Engineer: The target is a putative CheW protein from Halanaerobiales.

Target sequence: MQVSTEEKDVNLEARKQFVIFQLGEEEYGVSITNSKEIIKPTKITNVPNTPDYVLGVINLRGQIVPVVDLRKRFNIKGADTDKQRIITVEVKGNLIGLMVDGVNEVVWFEESKIESAPEVDTDIKQEYIAGIGKIDERLIVLIDLEKLLFEDKEIEASI

Starting minibinder: NNSEDEEEKLVERFVDMAASFRKEALELVKNNASVKEIRKFFRKVRKALRELSPKIGLYGAFLVLYEAADAQKGNEAFKEYLKEQ

A model of the two together, with the target as the first chain:
Amino acid sequence: MQVSTEEKDVNLEARKQFVIFQLGEEEYGVSITNSKEIIKPTKITNVPNTPDYVLGVINLRGQIVPVVDLRKRFNIKGADTDKQRIITVEVKGNLIGLMVDGVNEVVWFEESKIESAPEVDTDIKQEYIAGIGKIDERLIVLIDLEKLLFEDKEIEASI
Amino acid sequence: NNSEDEEEKLVERFVDMAASFRKEALELVKNNASVKEIRKFFRKVRKALRELSPKIGLYGAFLVLYEAADAQKGNEAFKEYLKEQ
Repeated sequence: MQVSTEEKDVNLEARKQFVIFQLGEEEYGVSITNSKEIIKPTKITNVPNTPDYVLGVINLRGQIVPVVDLRKRFNIKGADTDKQRIITVEVKGNLIGLMVDGVNEVVWFEESKIESAPEVDTDIKQEYIAGIGKIDERLIVLIDLEKLLFEDKEIEASI
Repeated sequence: NNSEDEEEKLVERFVDMAASFRKEALELVKNNASVKEIRKFFRKVRKALRELSPKIGLYGAFLVLYEAADAQKGNEAFKEYLKEQ
């Protein structure tokens, strides 16, 4: 029993899968284990007195889902296009939509090829970066969704 | 058509509920509510949100209470409630 399980798990445990998306000129990734689906933008209803990066809420098949504009969240310049998508994610039991400029692909990274985030000037705070992945000549910023979406300890502690 | 009307009504109910809870939260801050009162209020919010939409969770509560929570950053009862969580 254990020998069979160990042999299967070696290769699977060594790799992680990510959804790769565009924000402005750069590529970013979130773990597939958090990603649920990718949808075209639908009507978003504004909720007053929320952070600027919260576009509002949508009704996704009878569920209210908040939508976070990741460009605004990271203060990244760009223009809206017909390639924008909402990536729905589930983090700590919360279903949340991430508005992005486009979704490029789903890829596997070997954990050994995920590097620690360097100390560089970026629009993205280091605390929200889970790591850097490489695909050929492309550098992909991997995002820590828990830190990004639950930045305030007061919100996290209320779970 | 009826399905769409019901879906729009769901979103409107959320927005109205959020406004109502935000108002109540601001009153609790204004009145220096105790930890016990704050705990009871958060339970009420979470229950109402789950009944409306099962997966809205704590992020939904955050959005409902954002302005009040920001105003409470120095509030001792609010801090004590969070430590107990």

Analyst: All structures and outcomes here are computed predictions, with no experimental check.

Engineer: What does E7S+L58M do?

Analyst: It is expected to bind about as well as the start, which remains the current lead. In binder helix 1, Ser7 hydrogen-bonds to target Asn59, as Glu7's backbone does. In helix 3, Met58 keeps the backbone bond to target Asn94 but drops leucine's contact with Ile159.

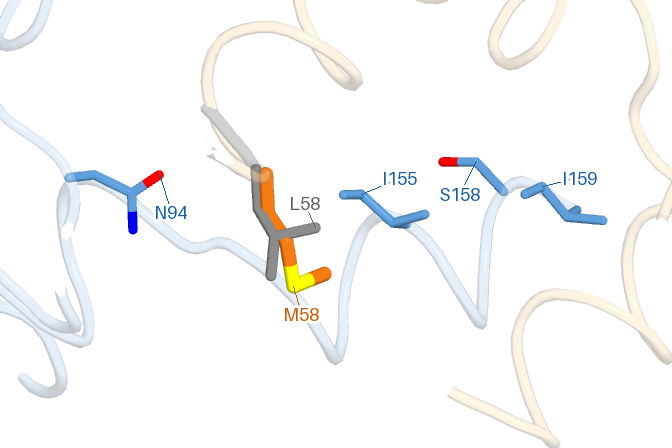
L58M near target Asn94 and Ile159, with the old side chain gray, the new one orange and target residues blue. Only one of the repeated predictions is pictured each time, with dashes for its possible hydrogen bonds; the text follows the consensus of the predictions, so the two can differ.

Engineer: And K55L+Y59A?

Analyst: A much weaker binder is expected, with no reliable placement on the target. Alanine removes the binder's Tyr59 ring from target Pro66, Val68, Ile96, Leu149 and Phe150, while leucine cannot make Lys55's salt bridge to target Glu90. Uncovering that hydrophobic patch probably hurts, though either swap could contribute.

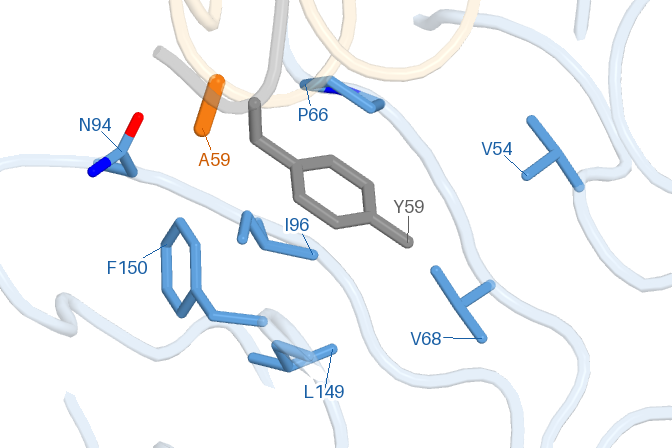
Y59A laid onto the earlier pose, among target Pro66, Val68, Ile96, Leu149 and Phe150.

Engineer: What about F14W?

Analyst: This mutant is expected to be a far weaker binder. Phe14 in binder helix 1 rests against target Val47, Val57 and Ile64. With tryptophan, the docking becomes uncertain, suggesting that this nonpolar site cannot accommodate the larger ring.

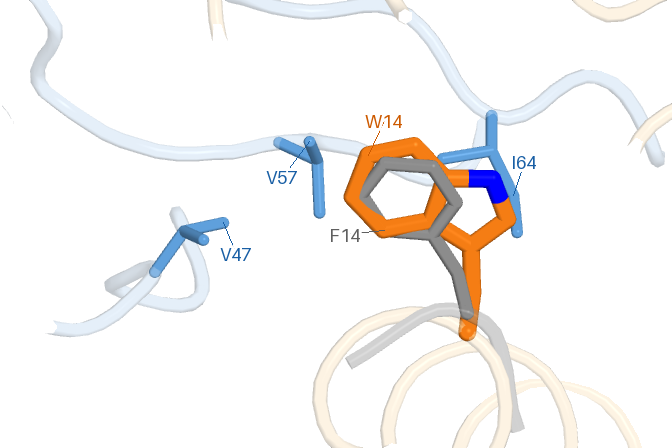
F14W beside target Val47, Val57 and Ile64.

Engineer: How does R46N+E67F fare?

Analyst: Predicted binding is much weaker. In the current lead, Arg46 in helix 2 grazes target Ser158, and Glu67 in helix 3 meets target Asn49. The mutant has no trustworthy pose, so the contacts cannot apportion blame.

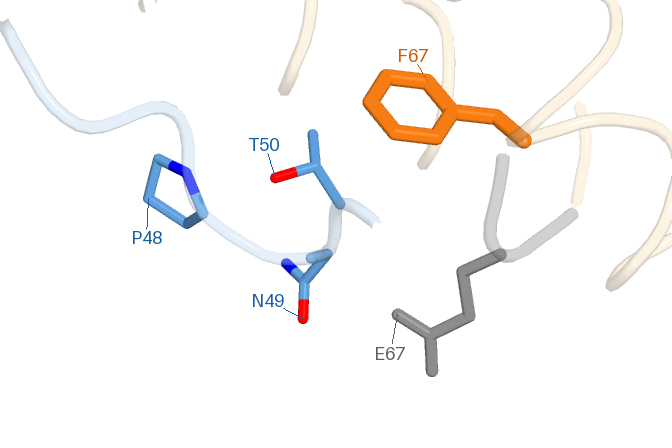
E67F laid onto the earlier pose, near target Pro48, Asn49 and Thr50.

Engineer: And E7Y+E8I?

Analyst: Again, a much weaker binder is expected, and its placement is unclear. Binder Glu7 contacts target Asn59, while Glu8 brushes target Lys43. Bulky, more hydrophobic replacements may suit these polar neighbours poorly.

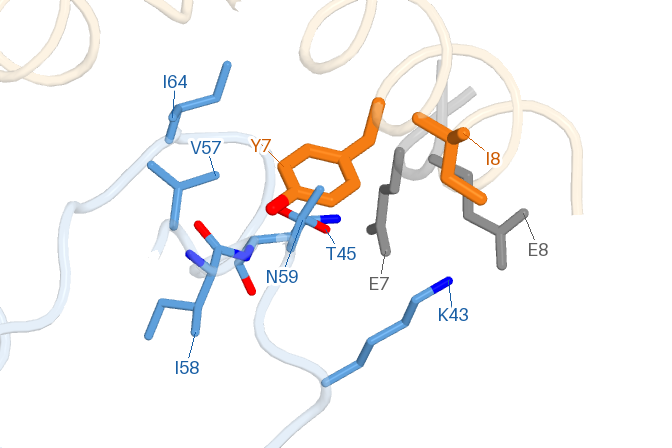
E7Y+E8I near target Lys43, Thr45 and Asn59.

Engineer: What comes of L58G+E67K?

Analyst: It is expected to be a stronger binder and becomes the current lead. Binder Gly58 gives up contact with target Ile159 but retains the backbone bond to Asn94, which needs no side chain. Binder Lys67 lies against target Asn49 much as glutamate does. These contacts don't explain the gain.

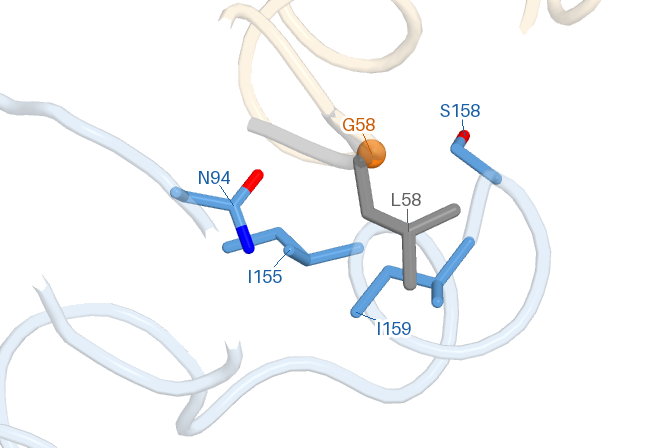
L58G beside target Asn94 and Ile159.

Engineer: What about K55Y+Q72F?

Analyst: A stronger binder is predicted, so both swaps carry forward. In the binder's loop, Tyr55 trades lysine's contacts, including the salt bridge to target Glu90, for a backbone-to-backbone bond with target Ile64. Position 72 in helix 3 makes no lasting contact either way. The pose shifts: binder Arg22 and Lys67 gain hydrogen bonds to target Asn49 and the Pro48 backbone, respectively, while binder Ser53 leaves target Ile64 and Phe14 leaves target Val47. The benefit may lie in this rearrangement.

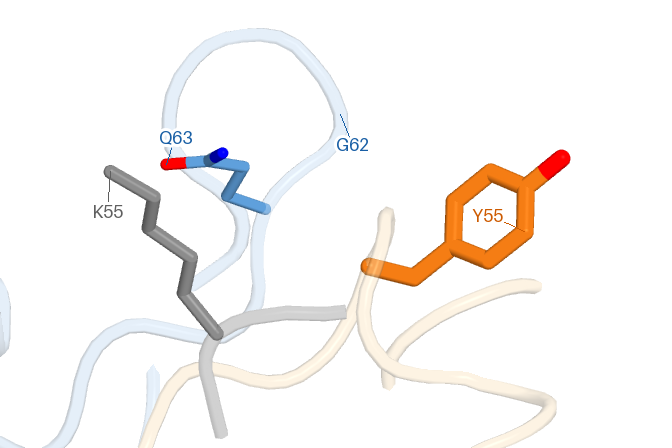
K55Y near target Gly62 and Gln63, with the old binder laid onto the new pose.

Engineer: And R46N alone?

Analyst: Expect a much weaker binder than the current lead. Binder Arg46 only skims target Ala157, Ser158 and Ile159, and asparagine makes no persistent contact. Arginine's reach or positive charge may matter near the target's C-terminus.

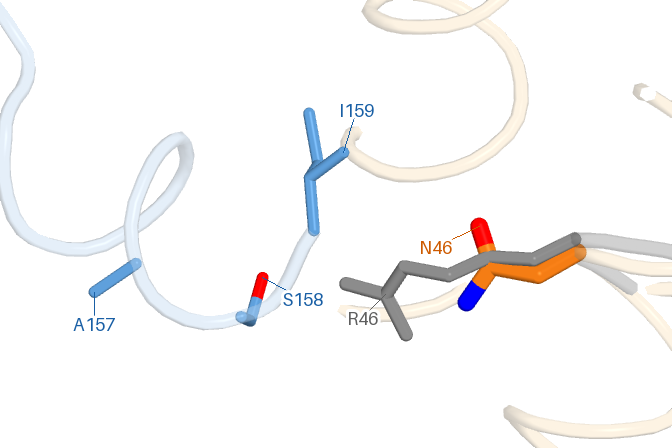
R46N near target Ala157, Ser158 and Ile159.

Engineer: How about R46Y+Y55F?

Analyst: This too is expected to bind far more weakly. Binder Tyr46 leans on target Ile159, Phe55 keeps the backbone bond to target Ile64, and Pro54 gains one to target Gln63. Those contacts don't explain the drop, although it fits a need for arginine at 46.

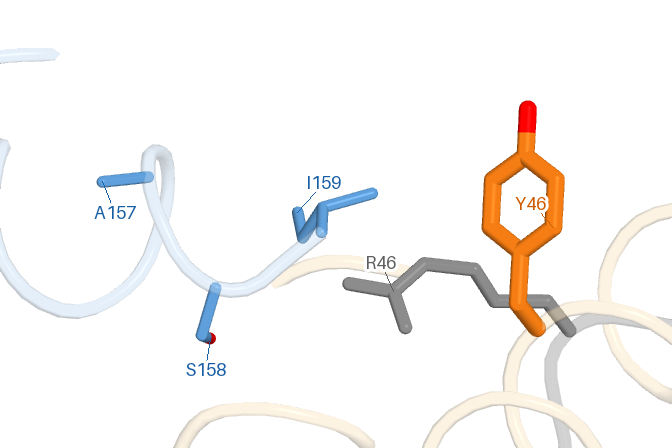
R46Y beside target Ala157, Ser158 and Ile159.

Engineer: What does Y66Q+L82A give?

Analyst: A much weaker binder is predicted, without a dependable pose. Tyr66 in binder helix 3 covers target Asn49, Thr50 and Pro51, whereas Leu82 in helix 4 scarcely reaches target Ser158. Losing the ring against that loop is a plausible cause, but it isn't isolated.

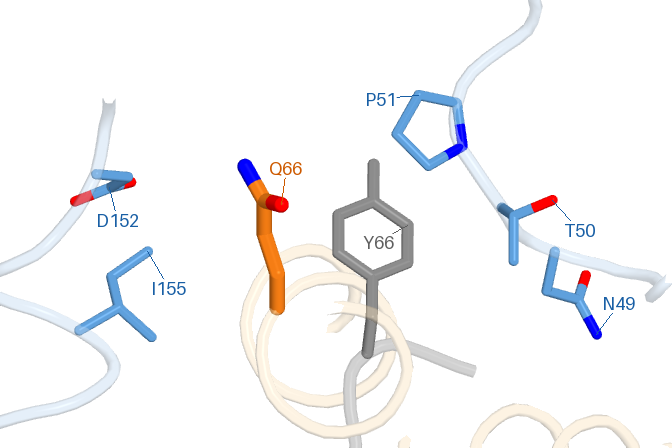
Y66Q near target Asn49, Thr50 and Pro51.

Engineer: And F62W?

Analyst: This mutant is expected to be a stronger binder and takes over as the current lead. Phe62 in binder helix 3 only brushes target Pro51, while tryptophan settles against both Pro51 and Glu156. The larger ring probably fills space that phenylalanine leaves open.

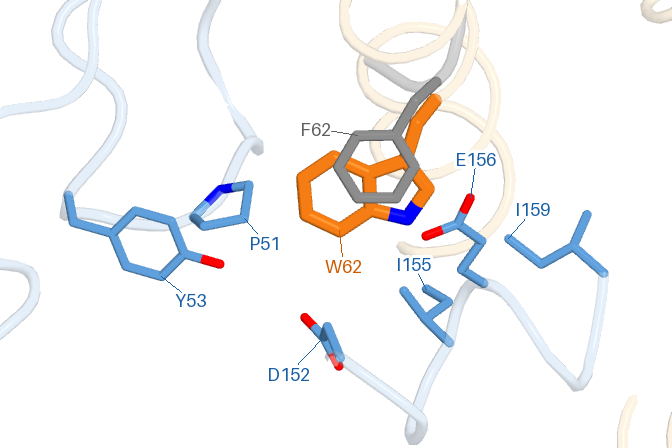
F62W beside target Pro51 and Glu156.

Engineer: What happens with G58L+W62F?

Analyst: Restoring both starting residues is expected to give a much weaker binder. Binder Leu58 adds contact with target Phe150, and Phe62 meets target Asp152, Ile155 and Ile159 instead of Pro51 and Glu156. Target Ile159 loses its contact with binder Phe42 and its backbone bond with binder Arg46, suggesting a poorer fit at the target's C-terminus.

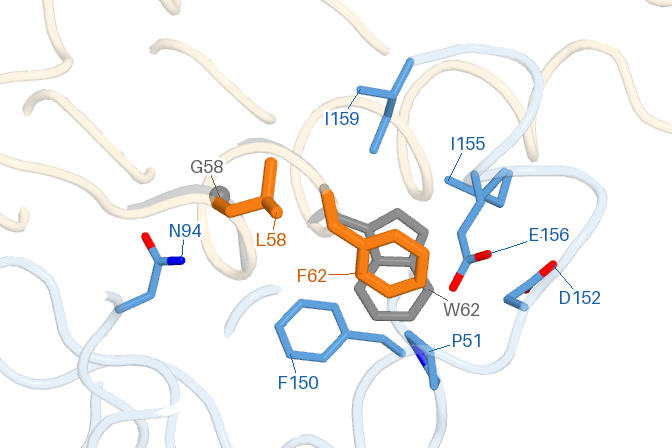
G58L+W62F among target Pro51, Asn94, Phe150, Glu156 and Ile159.

Engineer: And G57H+L65W?

Analyst: Predicted binding is far weaker. In the binder's loop, His57 gains a hydrogen bond to target Gln63, while position 65 in helix 3 moves from target Ile159 to Glu154 and Ser158. Binder Phe42, Gly58 and Trp62 lose their respective contacts with target Ile159, Asn94 and Glu156. The added bulk may displace them.

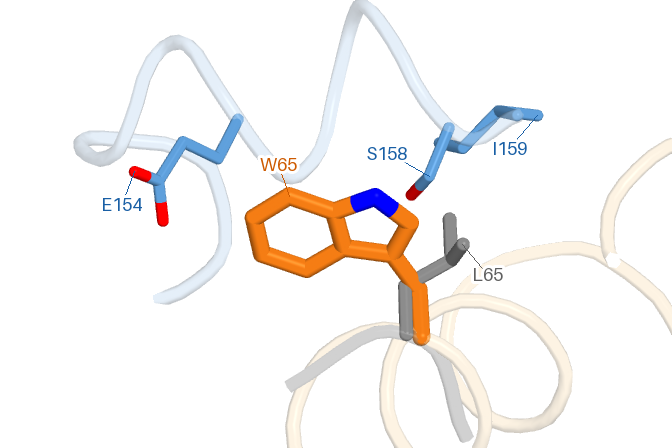
L65W near target Glu154, Ser158 and Ile159.

Engineer: What about F14M+L65I?

Analyst: It is expected to be a much weaker binder. Binder Met14 still touches target Val57 and Ile64, and Ile65 still touches target Ile159, so the contacts offer no explanation. Side-chain shape may matter at either site.

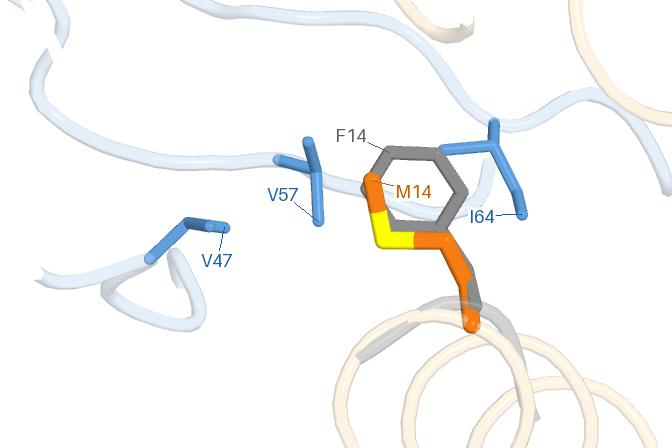
F14M beside target Val47, Val57 and Ile64.

Engineer: How does A19E+G60T do?

Analyst: A stronger binder is expected, making this the current lead. Gly60 in binder helix 3 hardly reaches target Pro66, whereas threonine hydrogen-bonds to the backbone of target Ile64. Binder Leu63 loses contact with target Pro66, and position 19 in helix 1 has no stable contact before or after. The new bond plausibly helps, though neither swap appears alone.

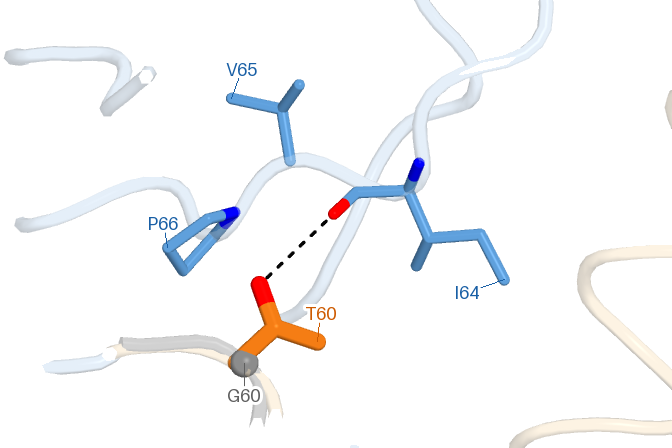
G60T beside target Ile64, Val65 and Pro66.

Engineer: And E7N?

Analyst: Expected binding is essentially unchanged, so the current lead keeps Glu7. Asparagine retains the backbone bond to target Asn59 and adds a side-chain bond, while binder Trp62 shifts from target Glu156 to Ile155. The extra bond may merely replace one to water.

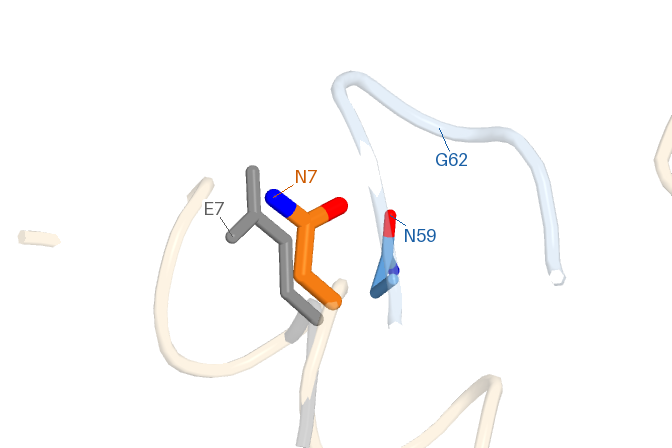
E7N near target Asn59 and Gly62.

Engineer: What does E7V+K67L do?

Analyst: It is expected to be a weaker binder, and neither swap is kept. Binder Val7 touches target Asn59 without the backbone bond. Binder Leu67 touches target Asn49 and Thr50 but cannot make lysine's hydrogen bonds to Pro48 and Asn49. Binder Trp62, Leu63 and Tyr66 also lose contacts along that loop, although Glu19 gains one. Nonpolar contact seems a poor substitute for these bonds.

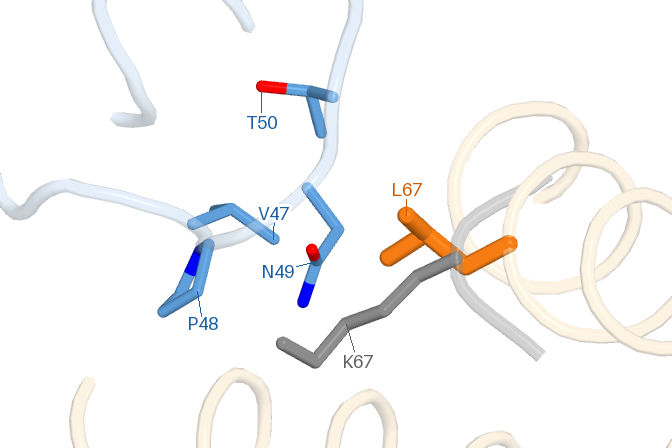
K67L beside target Pro48, Asn49 and Thr50.

Engineer: Which design comes out best overall?

Analyst: The one carrying A19E+K55Y+L58G+G60T+F62W+E67K+Q72F. It is expected to be a much stronger binder than the start, and its interface is predicted with confidence.

Its sequence: NNSEDEEEKLVERFVDMAESFRKEALELVKNNASVKEIRKFFRKVRKALRELSPYIGGYTAWLVLYKAADAFKGNEAFKEYLKEQ

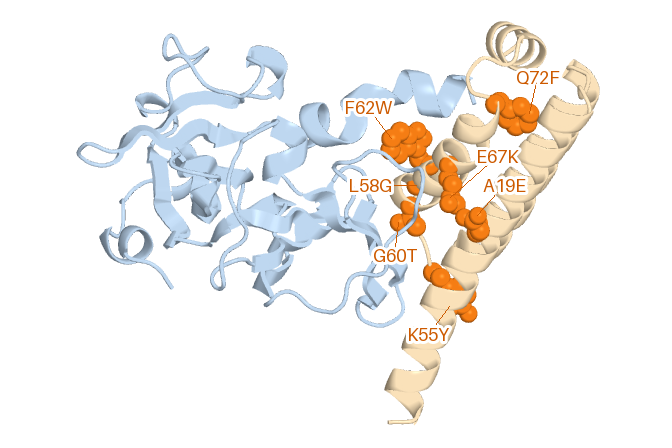
The whole final complex, with the target pale blue, the binder pale orange and side chains that differ from the start as orange spheres.

Engineer: What does this target want from a binder?

Analyst: The predictions favor aromatic rings sized to their sites: binder Phe14 on target Val57 and Ile64, Tyr59 on the target's hydrophobic patch around Pro66 and Phe150, Trp62 on target Pro51 and Glu156, and Tyr66 along the target's Asn49 loop.

They also favor hydrogen bonds around those rings. Binder Arg22 and Lys67 reach that same loop, Arg46 reaches the backbone of target Ile159, and Thr60 and the Tyr55 backbone engage the backbone of target Ile64. Glycine suffices at binder position 58, and position 7 appears to tolerate several polar residues that bond to target Asn59.

The clearest things to avoid in the binder are tryptophan at 14 and asparagine at 46. Paired swaps also argue, less directly, against removing the rings at 59 and 66, adding bulk at 57 and 65, or placing hydrophobic side chains at 7 and 67.